One valine on a β-strand of this acylphosphatase from Planctomycetota offered the starting nanobody both a side chain to lean on and a backbone to hydrogen-bond with. The surrounding site spanned strands and a neighbouring helix. Nothing described here was made or assayed; all structures and binding effects are predictions.

Target sequence: MQINNLYTINATFSGLVQGVGFRQSVLQIAQHFELKGRVKNLENGTVELIAEGYREKVDSFLKMVQNRFHNNITQLQVNVISSLGYVDYKIEY

Starting nanobody: DVQLQESGGGLVQAGGSLRLSCAASGSLDDFFITGWWRQAPGKEREFVARILFGGSTLLADSVKGRFTISIDSAENTLALQMNRLKPEDTAVYYCFANRFGSYWGQGTQVTVSS

Predicted starting complex, target first:
């Protein structure tokens, strides 16, 4: 597996995204695409996630989350970051 | 890198209409989100309207029924049709887009006189 195919992103979702099953859905979708990382509620009311995997799977994962929560998301900011070496996907508190 | 340029701002009487446009150097169809945010003097930037990948739109409650957001894929522009404008709509309006990086336009002033 070439390192250039491994893609790590940080995404922050704003809107009515806490208390709506968002993190559980992210976990389920991330596991479906075999992604590594974590998802966390932030104190400012946003949800932040990290996802690592093949670029195509990361892209599909983000699109599926957006489609499932399209009425909840007012803002989304996605940035590419360096790999953080996650070995599974989890919800962090 | 994506460049965004707003146009269509200006001075309008209350009850009037304006159409804002945002031209992009990259394909707007590829973005996870595109939209409009505004900032009035002394206030924080606030959400106005956005389009997600796949075409879903959402508008702020304060502008629902008055504003419409759309993408013209052929011209690669994001538009905000603003009808029944009120003095409280006075602000600098910013175009925003994100795909593996956030891009903001420079802003266009909308002033609604009473």
């Amino acid at each position: 597996m070439q390192i250039n195919n491994l893609y790590t992103i940080n995404a922050t979702f704003s809107g009515l995204v806490q208390g709506v099953g968002f993190r559980q859905s992210v976990l389920q979708i991330a596991q479906h695409f075999e992604l590594k990382g974590r998802v966390k509620n932030l104190e400012n009311g946003t949800v932040e996630l990290i996802a690592e995997g093949y670029r195509e799977k990361v892209d599909s994962f983000l699109k599926m989350v957006q489609n499932r929560f399209h009425n909840n998301i007012t803002q989304l900011q996605v940035n590419v970051i360096s790999s953080l070496g996650y070995v599974d996907y989890k919800i962090e508190y | 890198d994506v460049q965004l340029q707003e146009s269509g701002g200006g001075l309008v009487q209350a009850g009037g209409s304006l159409r804002l446009s945002c031209a992009a150097s990259g394909s707007l169809d590829d973005f996870f989100i595109t939209g409009w945010w505004r900032q009035a003097p002394g206030k924080e930037r606030e959400f106005v309207a956005r389009i997600l990948f796949g075409g879903s739109t959402l508008l702020a409650d304060s502008v629902k029924g008055r504003f419409t957001i759309s993408i013209d894929s052929a011209e690669n522009t994001l538009a905000l049709q603003m009808n029944r404008l009120k003095p409280e709509d006075t602000a600098v309006y910013y175009c925003f887009a994100n795909r593996f990086g956030s891009y903001w336009g420079q802003g266009t002033q909308v002033t609604v006189s009473s």

Numbering runs sequentially along each chain, without an antibody scheme. That valine, V78, met the binder's F32 in CDR1 and N98, F100 and G101 in CDR3, while CDR2 reached target K63, H70 and I73. Each mutant was built on the baseline, the best design up to that point, and compared with it.

## Mutant 1: position 96

F96W in CDR3 was predicted to bind better and became the baseline. The phenylalanine had rested on target Q75, whereas the tryptophan only grazed L76. Elsewhere, the binder's D30 and F32 gained backbone hydrogen bonds to target K63 and Q66, and its framework left Q75 and T74. The benefit may have come from this reseating.

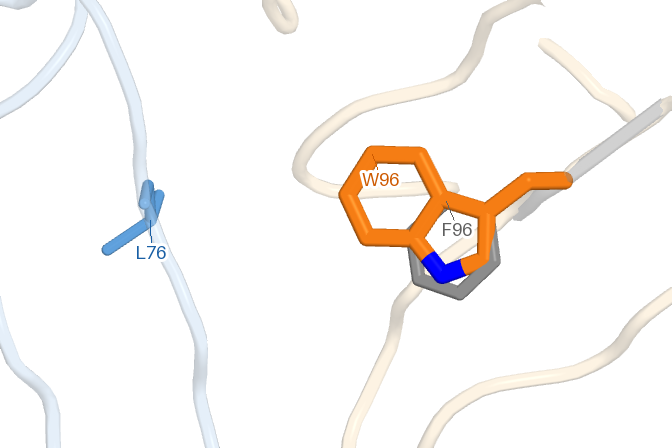
F96W near target L76, with the old binder laid onto the new pose, the old side chain gray, the new one orange and target residues blue. Throughout, dashed lines are the polar contacts of just the one model drawn; only those that persist from model to model count as bonds in the text.

## Mutant 2: CDR2 and position 100

With L52Y, F53Y, L58Y and F100L, computed binding went down sharply, and no reliable pose emerged. The binder's F100 had filled a largely hydrophobic patch around target Y7, I9, V58, V78 and V80. Leucine may have underfilled it, but the new CDR2 tyrosines could also have been responsible.

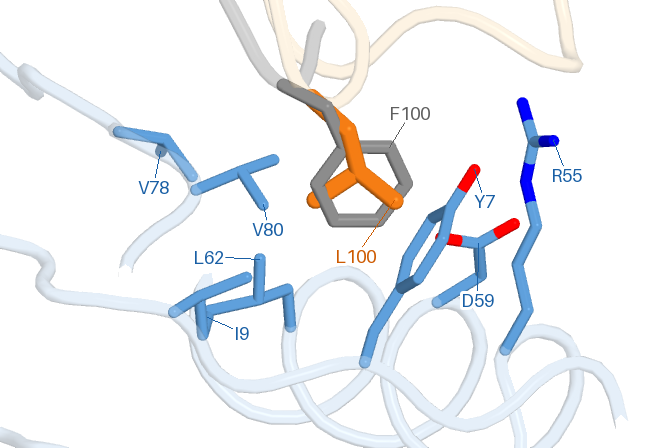
F100L amid target Y7, I9, R55, D59, L62, V78 and V80.

## Mutant 3: the middle of CDR3

N98Q and R99Y together increased predicted affinity, and both were kept. Glutamine preserved the hydrogen bond to the target's V78 backbone and added packing on that residue. The arginine had formed a salt bridge with target D59 but lay near the positive R55 and K63. Tyrosine hydrogen-bonded to D59 and lay against it, plausibly relieving repulsion, though neither mutation was tried alone.

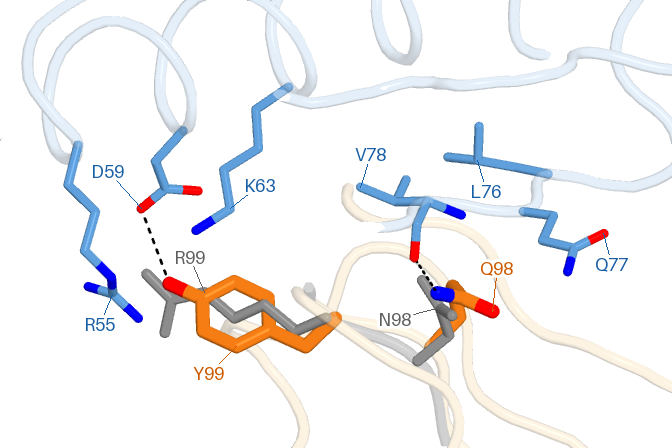
R99Y and N98Q beside target R55, D59, K63, L76, Q77 and V78.

## Mutant 4: positions 52 and 99

The pairing of L52Y and Y99H was far inferior by the score. Binder residue 52 moved from target H70 and I73 to T74, Q75 and L76, and the binder's R50 lost its bonds to the I73 and T74 backbone, suggesting that the ring displaced it. H99 still bonded to target D59 but no longer packed there.

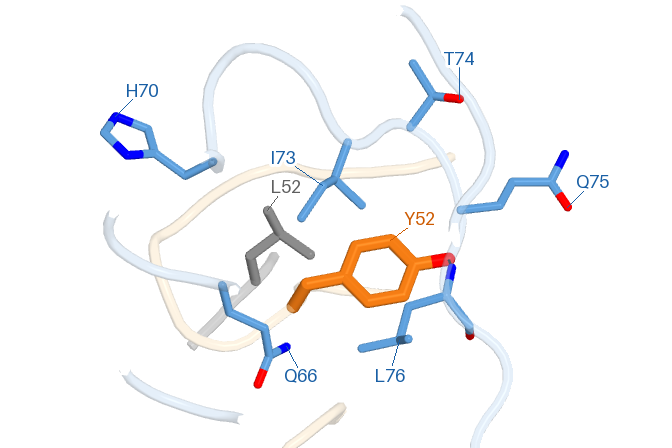
L52Y with target Q66, H70 and I73 through L76.

## Mutant 5: position 99

Y99S alone caused a large decrease in predicted affinity. Serine gave up both the hydrogen bond and the packing at target D59, merely brushing V78. A hydroxyl was apparently of little use without the ring that carried it to the helix.

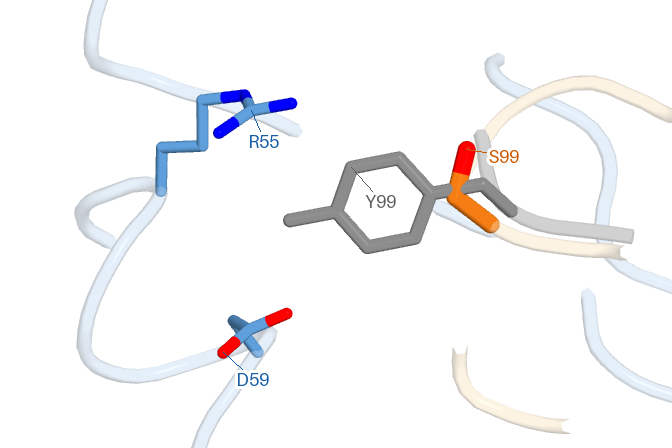
Y99S near target R55 and D59.

## Mutant 6: all three loops

D30G, F32L, F53I and F100V were predicted to bind much worse, and the complex could not be modelled with confidence. The binder's F32 had bridged the target's helix (D59, L62, K63) and strand (L76, V78). Shrinking it along with F53 and F100 probably removed too much hydrophobic surface, although individual effects could not be separated.

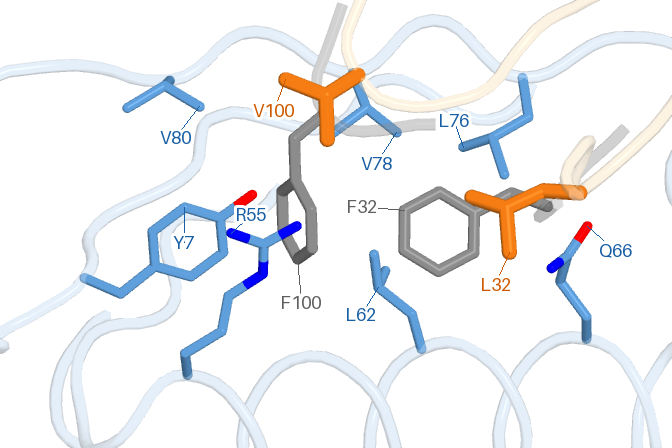
F100V and F32L among target Y7, R55, L62, Q66, L76, V78 and V80.

## Mutant 7: two lysines

Computed binding fell steeply with R50K and Y99K, leaving the pose uncertain. The binder's R50 had bonded to the backbone of target I73 and T74, a task suited to arginine's broad guanidinium group. Lysine may have done this poorly, while K99 restored a positive charge at a position near target R55 and K63.

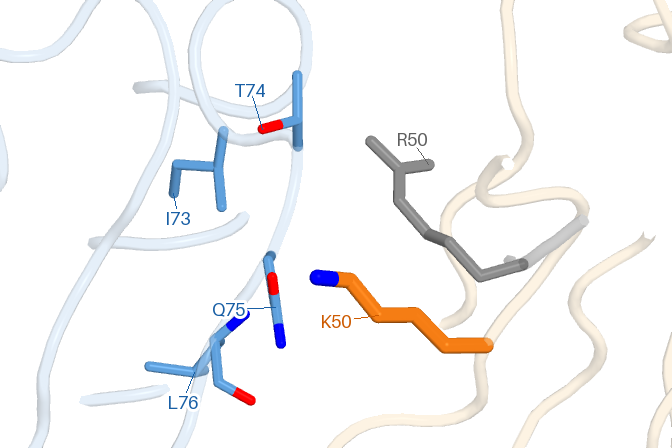
R50K beside target I73, T74, Q75 and L76.

## Mutant 8: positions 53 and 99

F53M with Y99Q proved greatly inferior by the score and gave no dependable pose. Both replaced rings lay on the target helix, F53 on K63 and N67, and Y99 on D59. Flexible chains may have been poor substitutes for those flat faces.

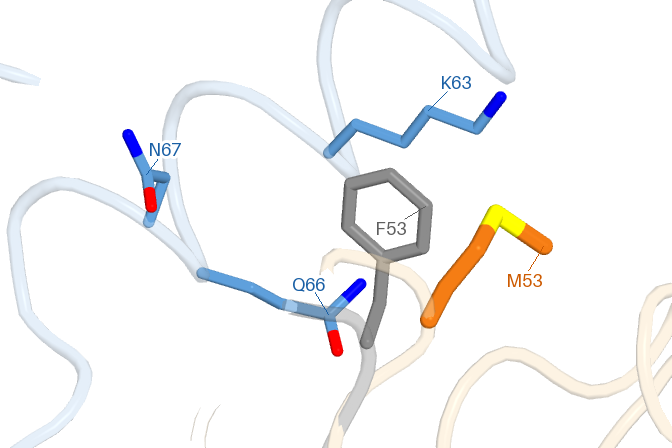
F53M near target K63, Q66 and N67.

## Mutant 9: across the loops

For D30S, F32W, S56T and G101H, predicted affinity decreased greatly. S30 lost the backbone bond to target K63, and W32 bonded to D59 but left L76. T56 stayed on target H70, while H101 gave up glycine's backbone pairing with V78. A looser hold on the strand was one possible cause.

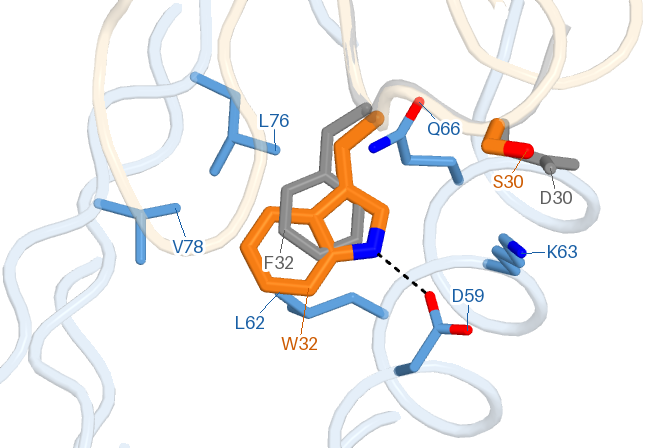
F32W and D30S with target D59, L62, K63, Q66, L76 and V78.

## Mutant 10: position 54

G54L in CDR2 was predicted to bind worse. Leucine packed against target N67, which glycine had only skimmed, but the binder's F53 lost its own contact there. The new side chain seemed to compete with its neighbour.

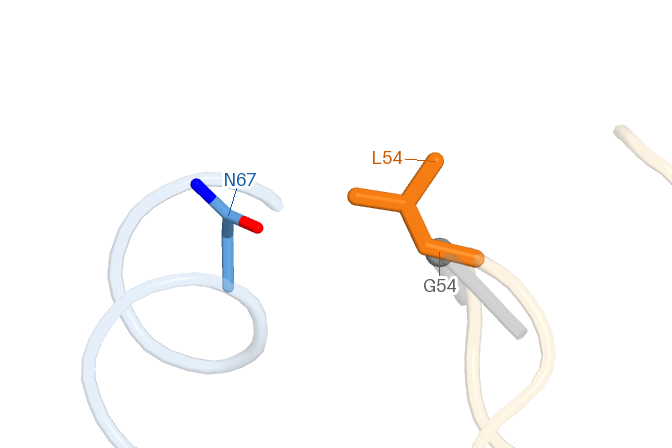
G54L next to target N67.

## Mutant 11: position 52

Computed binding went up with L52M, which joined the baseline. Methionine kept leucine's contact with target I73 and exchanged H70 for Q66. Its slender, unbranched chain may have fitted better at the end of the helix, even though the binder's S56 lost its packing on H70, and R50 its packing on T74.

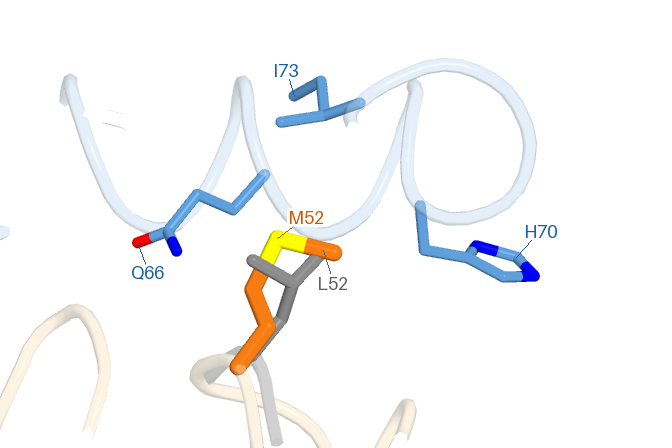
L52M among target Q66, H70 and I73.

## Mutant 12: CDR2 and CDR3

R50N, F53V, Y99F and F100I lowered predicted affinity drastically, with no credible pose. Asparagine was probably too short for R50's bonds to the target backbone, and F99 lacked the hydroxyl for bonding to target R55 and D59. Rings also vanished from binder positions 53 and 100, so the cause remained unresolved.

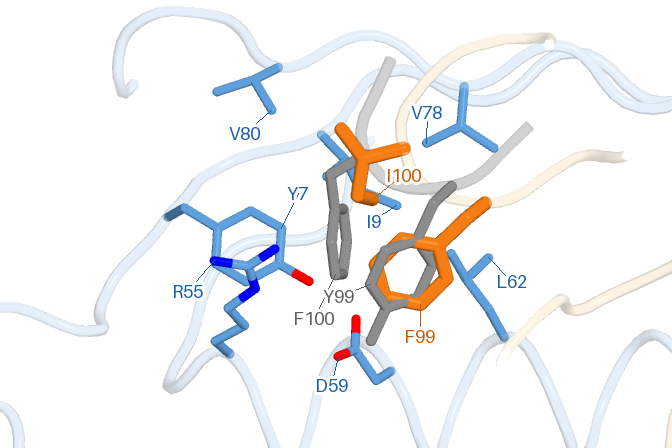
F100I and Y99F with target Y7, I9, R55, D59, L62, V78 and V80.

## Mutant 13: four scattered positions

The combination of I33L, F53Y, W96F and S102Q was superior by the score and was carried forward. Serine had made no lasting contact, but Q102 hydrogen-bonded to target N79 and the V78 backbone, as the binder's G101 lost its bond to V78. Y53 stayed on target K63 and N67, L33 eased away from Q75 and L76, and the restored F96 had no stable partner. Q102 was the likeliest contributor, though it was never isolated.

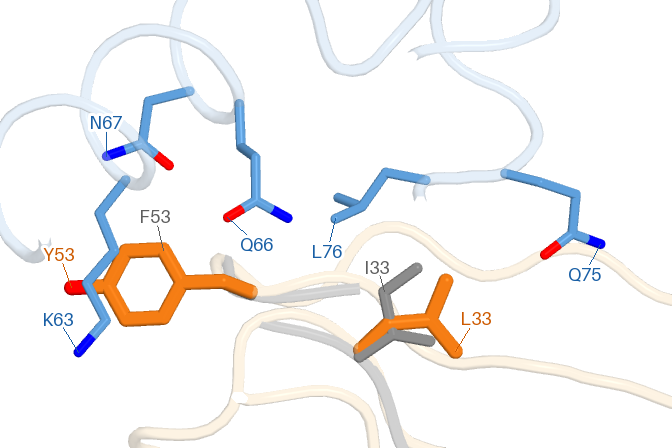
F53Y and I33L near target K63, Q66, N67, Q75 and L76.

## Mutant 14: CDR1 with positions 54 and 99

D30N, F32L, G54S and Y99H sent computed binding far down, and no trustworthy pose was found. Binder D30 had bonded to target K63, and G54 had lain close to N67. F32L and Y99H had each appeared in an earlier inferior mutant, casting suspicion on the smaller side chains opposite target L62 and D59.

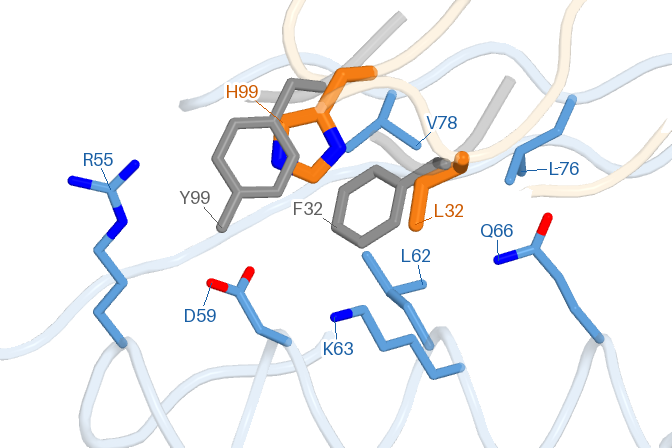
F32L and Y99H beside target R55, D59, L62, K63, Q66, L76 and V78.

## Mutant 15: position 56

S56P was predicted to bind far worse and yielded no convincing pose. Serine had made only slight contact with target H70, so contacts did not explain the drop. Proline's rigid backbone may have distorted CDR2.

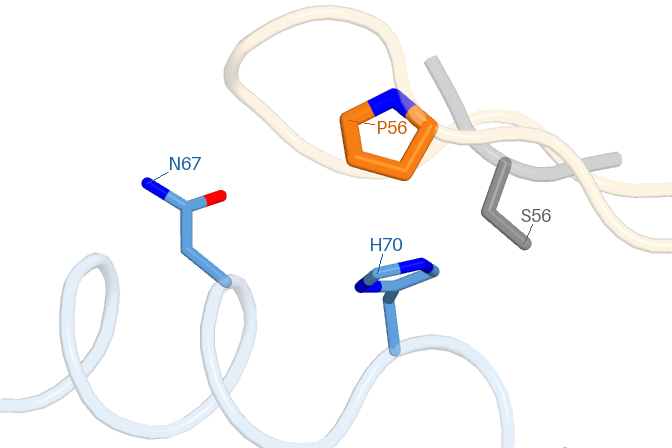
S56P near target N67 and H70.

## Mutant 16: position 101

Predicted affinity dropped heavily with G101P. Glycine had only brushed target V78, but with proline the adjacent Q102 lost its bonds to V78 and N79. Proline probably prevented CDR3 from lying along the strand.

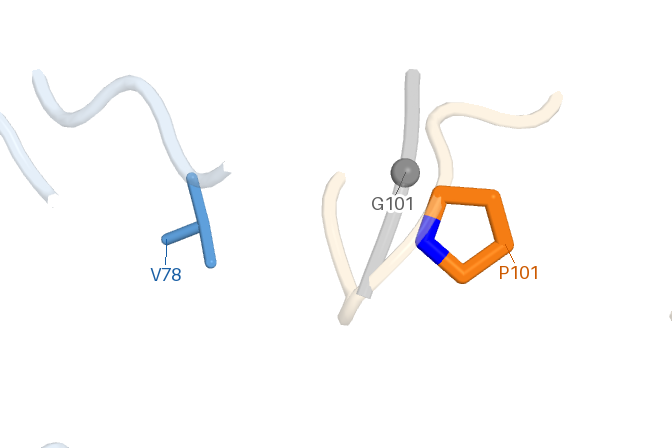
G101P beside target V78.

## What the target wants

The best design was mutant 13, predicted to bind far better than the start, with a confidently modelled interface. It carried I33L, L52M, F53Y, N98Q, R99Y and S102Q, with position 96 back at phenylalanine.

Final nanobody: DVQLQESGGGLVQAGGSLRLSCAASGSLDDFFLTGWWRQAPGKEREFVARIMYGGSTLLADSVKGRFTISIDSAENTLALQMNRLKPEDTAVYYCFAQYFGQYWGQGTQVTVSS

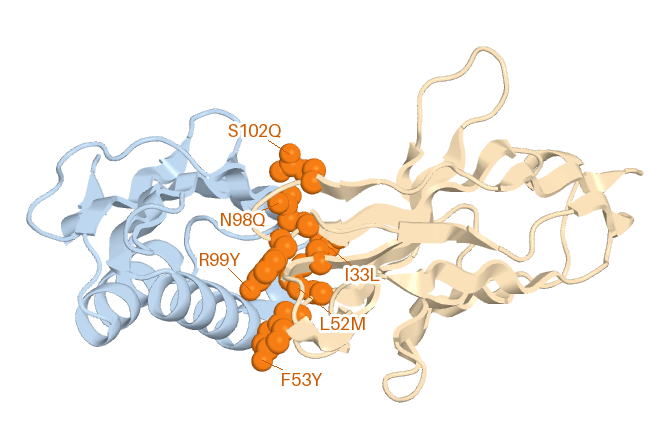
The whole final complex, with the target pale blue, the binder pale orange and side chains that differ from the start as orange spheres.

The predictions favored phenylalanine at binder position 32, spanning target L62 and V78, and at 100, covering Y7, I9, V58 and V80. Along the helix, they favored tyrosine at 99 against target D59, an aromatic ring at 53 over K63 and N67, and methionine at 52 between Q66 and I73. Polar anchors completed the interface: binder D30 at target K63, R50 at the I73 and T74 backbone, and glutamines at 98 and 102 along V78 and N79. Support for positions 30, 32, 50, 53, 98, 100 and 102 came only from contacts and combined mutations.

Single mutations gave the clearest warnings: the predictions disfavored serine at 99, leucine in place of G54, and proline at 56 or 101. Less certainly, they argued against tyrosine at 52 and against shrinking the rings at 32, 53 and 100.